Reading a nanobody interface on a cupin domain

An aspartate, set in a loop among mostly uncharged neighbours, is the most distinctive residue of this site on the target, a cupin type-2 domain-containing protein. Every structure and binding effect described here comes from a prediction model, with no laboratory measurement behind it.

Target: MPSYSYQTRTDFGNSPFTVNISDAAKQNQYYRTALWTGEHLQVTLMSINVGDDIGLEIHPDTDQFLRIEQGQGLVQMGSNPNHLHFESGVSADSAIMVPANTWHNVINTGLVPLKLYSIYAPPHHPFGTVQPTKADAMET

Starting nanobody: QVQLQESGGGLVQAGGSLRLSCAVSGISASGAINYWYRQAPGKQRELVAIILTDGSTNYADSAKGRFTISRDNTKNTVYLQMDNLKPEDTAVYYCNALVNSRRYWGQGTQVTVSS

Predicted complex (target, then binder):
């Protein structure tokens, strides 16, 4: 069906767009999928497997917002990658604010996939990024 | 240097019990999130149990009511008590510690449950 107009578009930026973001996050099965990449912000969807985590990250020039739509997690943040002093439990409807240049991780501590969306300001990942697994993200 | 070493596996009849140990060195086990996973031949590794830094626990459905994760901070050791074992529990069991977003794995211990 790729030759028919049924192709699934995954990144709908830089155009007007609306979506039930909670439903989109819960239905996403990939580790990371860019949903809407604009000039000034980027929305991604994430699914973190049971027993797994996002992985330690830092974004020198980008603030990041994350919102949990399903599951239970633990967020850790800090200025030292070997000591993440900030620690907080999160669950559905929790928001996480990560300042630029802050080491952080989000850990799935529950029994279901952790479903979330993230907003980067400014954009961080390439337009149309799709990373089916965490390993795919660590290789790119 | 962080090291995790599992022990306590072996052969047991269905309905029996085993206690697995994960000796932790190089870090304090109490400062980590500690996991037990298992992997049966030809299957993907799956979560069995979690103990958080505050001592709270979570269990996979397959383990609830039969398995208990615990931590002894004085021995720096994480345990998995497995009761009422079934043939489908046969697997290599791995402990894992997550400390400051770094994962450390043990080498695994074989558990075989005969019918």
């Amino acid at each position: 069906m790729p030759s028919y107009s049924y192709q699934t578009r995954t990144d709908f930026g830089n155009s007007p767009f609306t979506v039930n973001i909670s439903d989109a996050a819960k239905q996403n099965q990939y580790y990371r999928t860019a949903l809407w990449t604009g000039e000034h912000l980027q929305v991604t969807l994430m699914s973190i497997n049971v027993g797994d985590d996002i992985g330690l990250e830092i974004h020198p020039d980008t603030d990041q917002f994350l919102r949990i739509e399903q599951g239970q997690g633990l967020v850790q943040m800090g200025s030292n990658p070997n000591h993440l002093h900030f620690e907080s439990g999160v669950s559905a409807d929790s928001a996480i604010m990560v300042p630029a240049n802050t080491w952080h991780n989000v850990i799935n501590t529950g029994l279901v996939p952790l479903k979330l969306y993230s907003i980067y300001a400014p954009p961080h990942h390439p337009f149309g990024t799709v990373q089916p697994t965490k390993a795919d993200a660590m290789e790119t | 240097q962080v090291q995790l070493q599992e022990s306590g596996g072996g052969l047991v009849q269905a309905g029996g019990s085993l206690r697995l140990s994960c000796a932790v060195s190089g870090i304090s086990a109490s400062g980590a999130i500690n996991y037990w996973y298992r992997q049966a031949p030809g299957k993907q590794r799956e979560l069995v149990a979690i103990i958080l830094t505050d001592g709270s626990t979570n269990y996979a459905d397959s383990a609830k009511g039969r398995f208990t994760i615990s931590r002894d901070n004085t021995k720096n050791t994480v345990y998995l008590q497995m009761d009422n074992l079934k043939p489908e529990d046969t697997a290599v069991y791995y402990c894992n510690a997550l400390v400051n977003s770094r994962r450390y794995w043990g080498q695994g211990t074989q558990v075989t449950v005969s019918s």

Numbering runs sequentially along each chain rather than following an antibody scheme. All substitutions are in the binder. Each variant is made from and compared with the reference, the best design so far, and is set aside unless it is said to be kept.

1. Q: The Ile50→Thr, Asn100→Trp, Ser101→Phe, Arg103→Ser variant binds about as well as the reference. True or false? A: False; predicted binding is far worse, with no reliable placement. In the reference, Ile50 rests against target Thr109, while CDR3 residues Asn100, Ser101 and Arg103 hydrogen-bond to target Asn82, Asn105 and the Gly51 backbone, respectively. Arg103 also forms a salt bridge with target Asp53. Too much changes to blame one substitution.

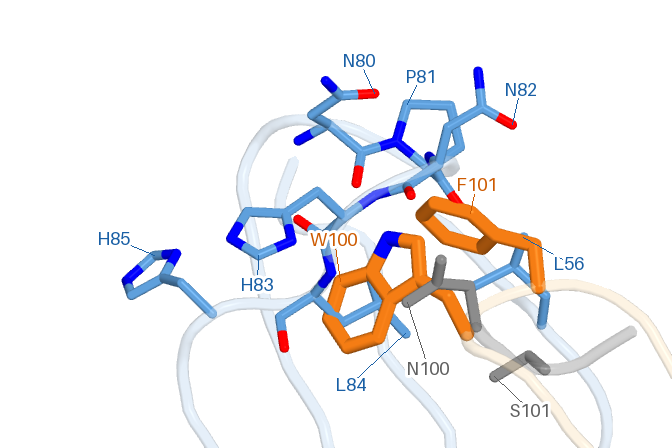
Ser101→Phe and Asn100→Trp, overlaid on the reference pose near target Leu56, Asn82 and Leu84, with old side chains gray, new ones orange and target residues blue. Each close-up shows one of several predicted models, with close polar atoms joined by dashes; a bond that most other predictions lack is treated as absent in the text.

2. Q: Should Thr53→Pro with Arg103→Ser go into affinity maturation? A: No; the pair is predicted to undermine binding badly, leaving the docking uncertain. Thr53, in CDR2, only grazes target Glu87. Serine lacks the reach and charge to pair with target Asp53, though proline could also distort CDR2.

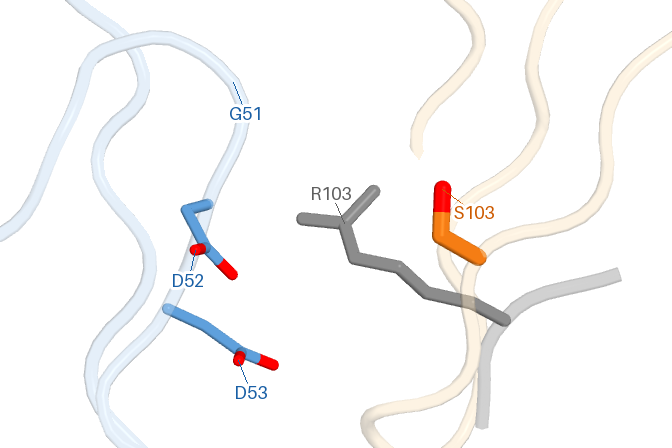
Arg103→Ser beside target Gly51, Asp52 and Asp53.

3. Q: Do Tyr59→Pro and Arg103→Ile make the binder stick better? A: No, modelled binding is much worse, and no dependable complex emerges. Tyr59 just brushes target Leu111, so little direct contact is at stake there. Isoleucine can supply neither arginine's salt bridge nor its side-chain hydrogen bond, a plausible cause alongside backbone strain from proline.

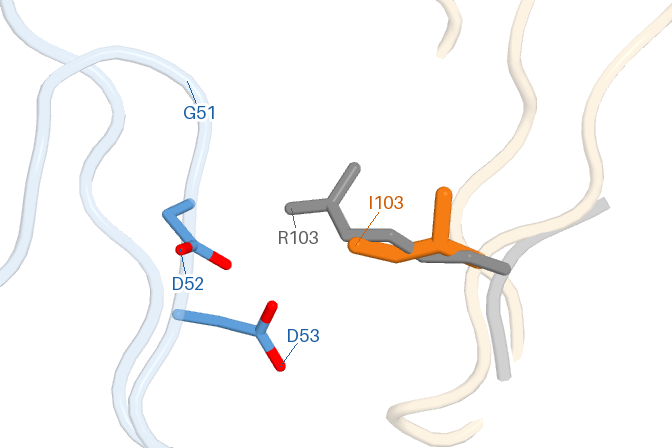
Arg103→Ile, overlaid on the reference pose near target Gly51 and Asp53.

4. Q: Were the binder to carry Ser101→Gly, how would it fare? A: Better than the reference, by prediction. Serine lies against target Leu56 and hydrogen-bonds to target Asn105; glycine hardly reaches either. However, binder Leu98 gains contact with target Asp53, suggesting that a smaller, more flexible residue lets CDR3 settle more favorably. Gly101 is kept.

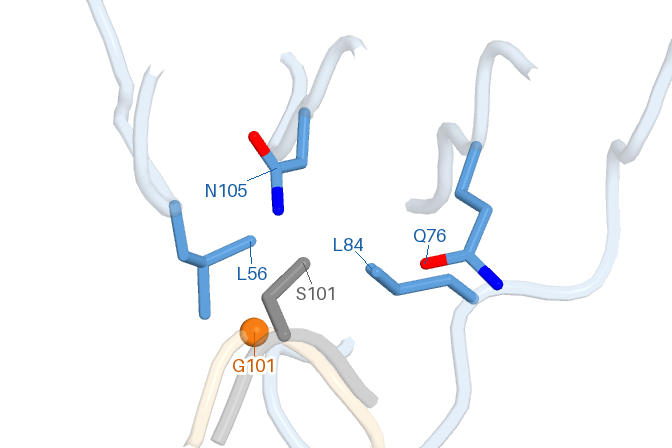
Ser101→Gly near target Leu56 and Asn105.

5. Q: Is the Gly31→Thr variant worse at binding than the reference? A: No, they are computed to be comparable. Neither residue at this CDR1 position makes lasting contact with the target, which probably explains the indifference. Gly31 stays.

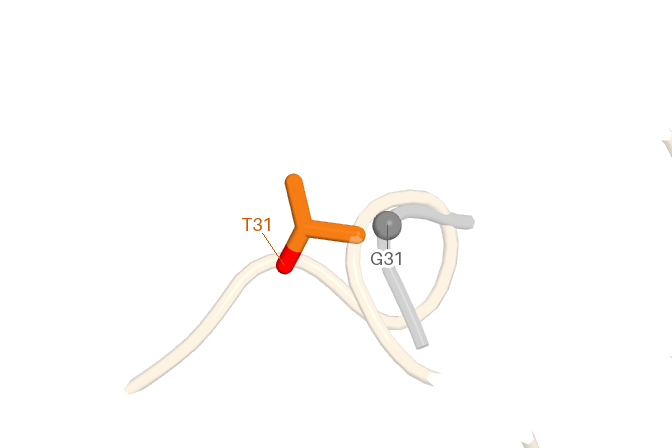
Gly31→Thr, with no target residue close enough to draw.

6. Q: If you tried Tyr59→Asn, Leu98→Arg, Gly101→Ala and Arg103→Phe, what would you anticipate? A: A steep predicted decline, without a trustworthy binding geometry. Leu98 sits against target Asp53 and Ile107. Arginine there might seem able to replace the positive charge removed from position 103, but this combination shows no such rescue.

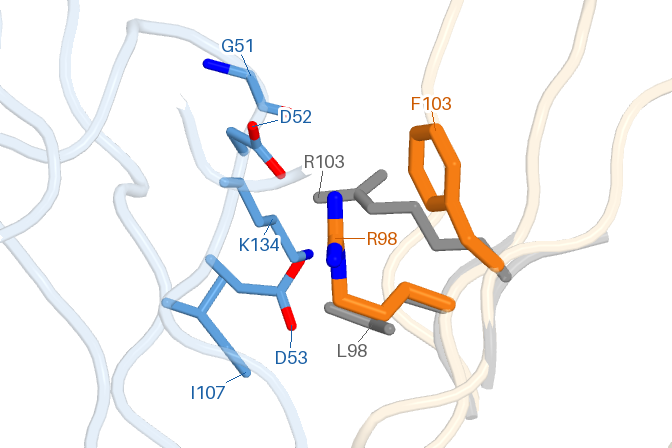
Leu98→Arg and Arg103→Phe, overlaid on the reference pose near target Asp53 and Ile107.

7. Q: The Tyr35→Thr, Asn58→Tyr, Tyr59→Leu, Arg103→Tyr variant matches the reference. True or false? A: False; it is expected to bind far worse, and its position is unresolved. In the reference, Tyr35 covers target Gly51 and Asn58 hydrogen-bonds to the backbone of target Thr109. Both contacts are put at risk together with the salt bridge.

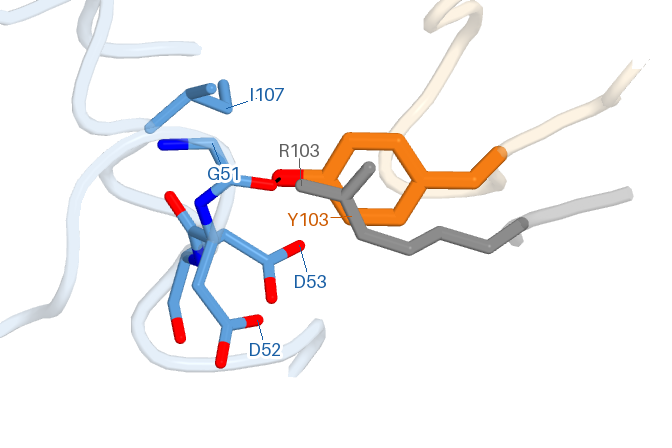
Arg103→Tyr near target Gly51, Asp53 and Ile107.

8. Q: Should Tyr35→Met, Ile50→Leu, Asn100→Lys and Arg103→Gln advance together? A: No; modelled binding falls sharply, with no convincing docking. Glutamine can donate hydrogen bonds but offers target Asp53 no countercharge. The other substitutions alter side chains facing target Gly51, Thr109 and Asn82, so the cause may be shared.

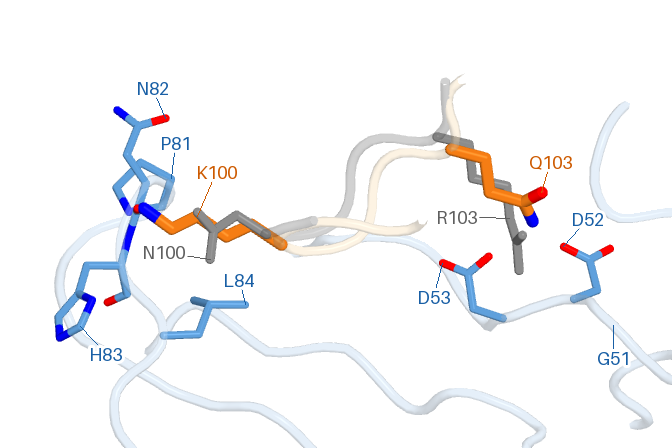
Arg103→Gln and Asn100→Lys, overlaid on the reference pose near target Asp53 and Asn82.

9. Q: Does Ile33→Met improve the binder's hold? A: No, predicted binding is much worse, and the model cannot place the binder securely. Ile33, in CDR1, nestles against target Leu74 and Ile107. Methionine is also hydrophobic, but longer and unbranched, so this single substitution suggests that the patch needs a particular shape.

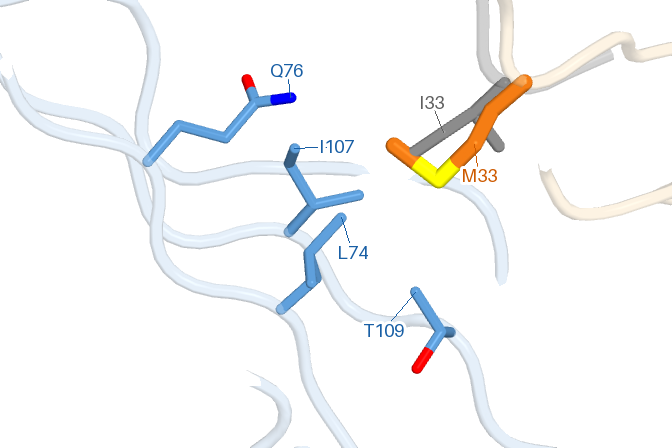
Ile33→Met near target Leu74 and Ile107.

10. Q: How would a binder carrying Tyr59→Asp, Leu98→Glu, Gly101→Ser and Arg103→Leu fare? A: Likely far worse than the reference; the prediction finds no settled arrangement. Glutamate would put negative charge beside target Asp53 just as arginine's positive charge disappears. Repulsion is plausible, although restoring Ser101 may also cost something.

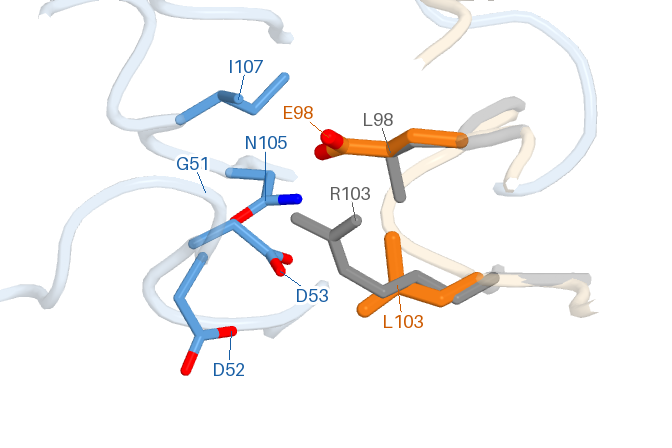
Arg103→Leu and Leu98→Glu, overlaid on the reference pose near target Asp53 and Ile107.

11. Q: Is the Tyr35→His, Leu52→Tyr variant the weaker binder? A: Yes, far weaker in the prediction, with its orientation in doubt despite retaining Arg103. Histidine may cover target Gly51 less fully, while tyrosine may crowd target Thr109, which CDR2's Leu52 touches. The two effects cannot be separated.

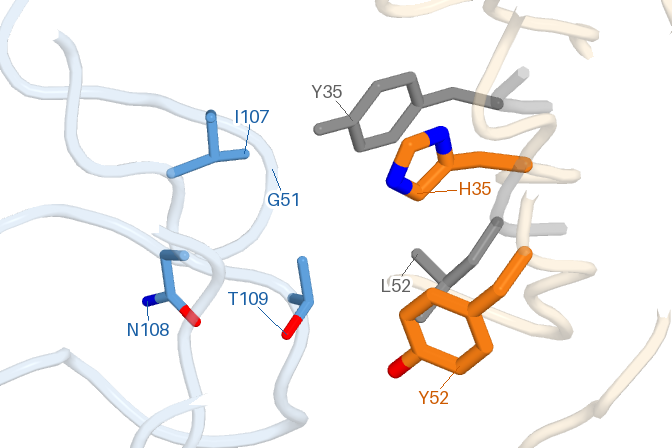
Leu52→Tyr and Tyr35→His near target Gly51 and Thr109.

12. Q: What would you expect from Tyr35→Phe, Asn100→Leu, Gly101→Pro and Arg103→Tyr? A: A large computed decline, with no credible bound structure. Phenylalanine preserves the ring facing target Gly51, but leucine cannot hydrogen-bond through its side chain to target Asn82, proline stiffens CDR3, and tyrosine forfeits the salt bridge. None is tested alone.

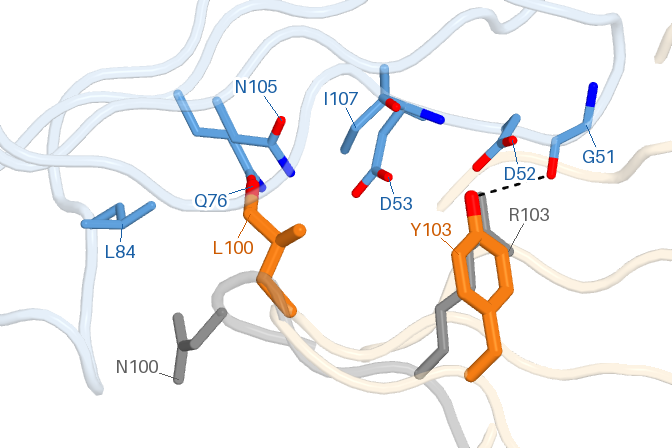
Asn100→Leu and Arg103→Tyr near target Asp53, Leu84 and Asn105.

13. Q: The Ile50→Tyr, Thr53→Asn, Asn58→Gln, Asn100→Thr variant and the reference bind about equally. True or false? A: False; the variant is predicted to bind worse. Tyr50 adds hydrogen bonds to the backbone of target Thr109 and Gly110, and Asn53 keeps the one Thr53 now makes to target Glu87. But Gln58 trades its bond to target Thr109 for contact with target Leu111, and Thr100 touches target Asn82 and Leu84 without asparagine's bond. These losses may outweigh the gains.

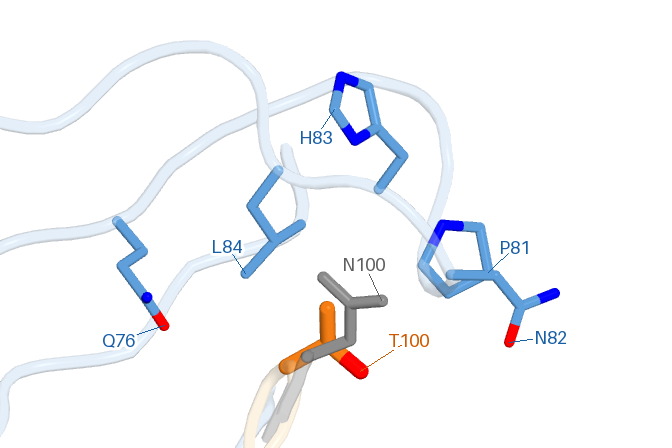
Asn100→Thr near target Asn82 and Leu84.

14. Q: Should Leu98→Met enter the next round? A: No; it is predicted to weaken binding greatly, leaving no well-defined complex. Leucine fits against target Asp53 and Ile107. Methionine's slender, flexible chain may fill that space poorly, despite similar hydrophobicity.

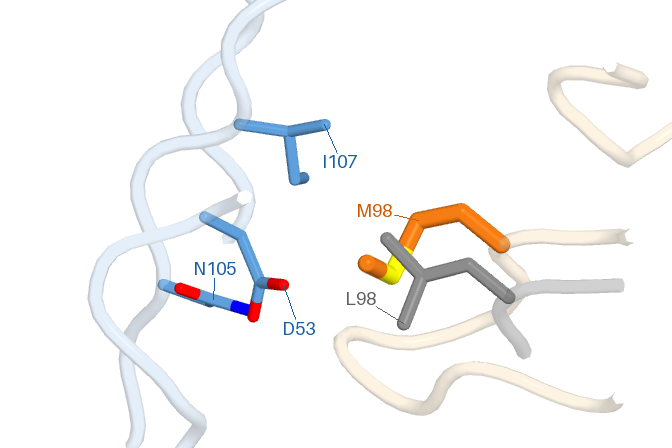
Leu98→Met near target Asp53, Asn105 and Ile107.

15. Q: Do Leu98→Tyr and Val99→Lys make the binder stick better? A: Yes, predicted binding improves greatly. Tyr98 gives up contact with target Asp53, stays against target Ile107 and adds a hydrogen bond to target Asn105. Position 99 has no persistent contact before or after, so tyrosine's rigid ring and polar tip are the likelier explanation, though not isolated. Elsewhere, binder Tyr35 gains a hydrogen bond to the backbone of target Asn108, and binder Leu47 and Ile50 reach target Leu111 and Gly110, respectively. Binder Tyr37 loses its bond to target Gly51. Both substitutions are kept.

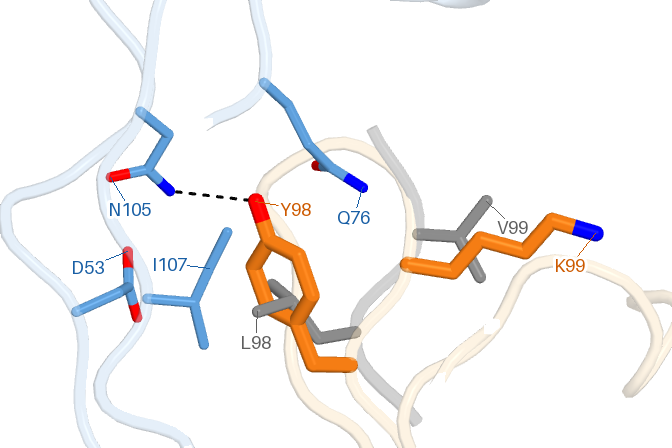
Leu98→Tyr and Val99→Lys near target Asn105 and Ile107.

16. Q: Were the binder to carry Ser28→Asp, Thr53→Gly, Asn100→Leu and Arg102→Lys, how would it fare? A: Likely better than the reference, according to the model. Leu100 exchanges a hydrogen bond to target Asn82 for nonpolar contact with target Leu84, while still touching Asn82. Gly53 lets go of target Glu87, and positions 28 and 102 make no steady contact either way. Leucine may help, but it also appears in the much poorer variant 12, so credit stays with the combination. All four are kept.

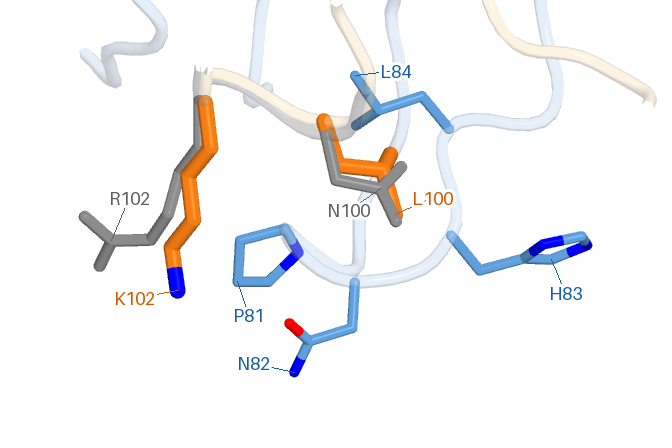
Asn100→Leu and Arg102→Lys near target Asn82 and Leu84.

Variant 16 is the best overall, combining the substitutions from variants 4, 15 and 16. It is predicted to bind far better than the start, through a confidently modelled interface.

Final nanobody: QVQLQESGGGLVQAGGSLRLSCAVSGIDASGAINYWYRQAPGKQRELVAIILGDGSTNYADSAKGRFTISRDNTKNTVYLQMDNLKPEDTAVYYCNAYKLGKRYWGQGTQVTVSS

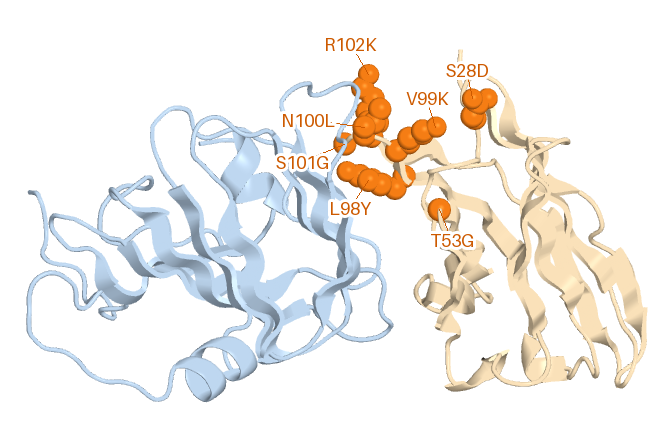
The final complex, with the target pale blue, the binder pale orange and side chains that differ from the start as orange spheres.

For this target, the predictions favor branched hydrophobic binder residues over the nonpolar surface: Ile33 against target Leu74 and Ile107, framework Leu47 against target Val50 and Leu111, and Ile50 and Leu52 around target Thr109. Binder Asn58 supplies a short polar side chain that hydrogen-bonds to target Gln72 and the Thr109 backbone. In CDR3, they favor Tyr98 spanning target Ile107 and Asn105, Leu100 beside target Leu84, glycine at 101, and Arg103 pairing with target Asp53 and the Gly51 backbone.

They argue against methionine at binder positions 33 and 98, each tested alone. Removing Arg103 also looks risky: every variant lacking it is predicted to bind far worse, although each carries other substitutions too.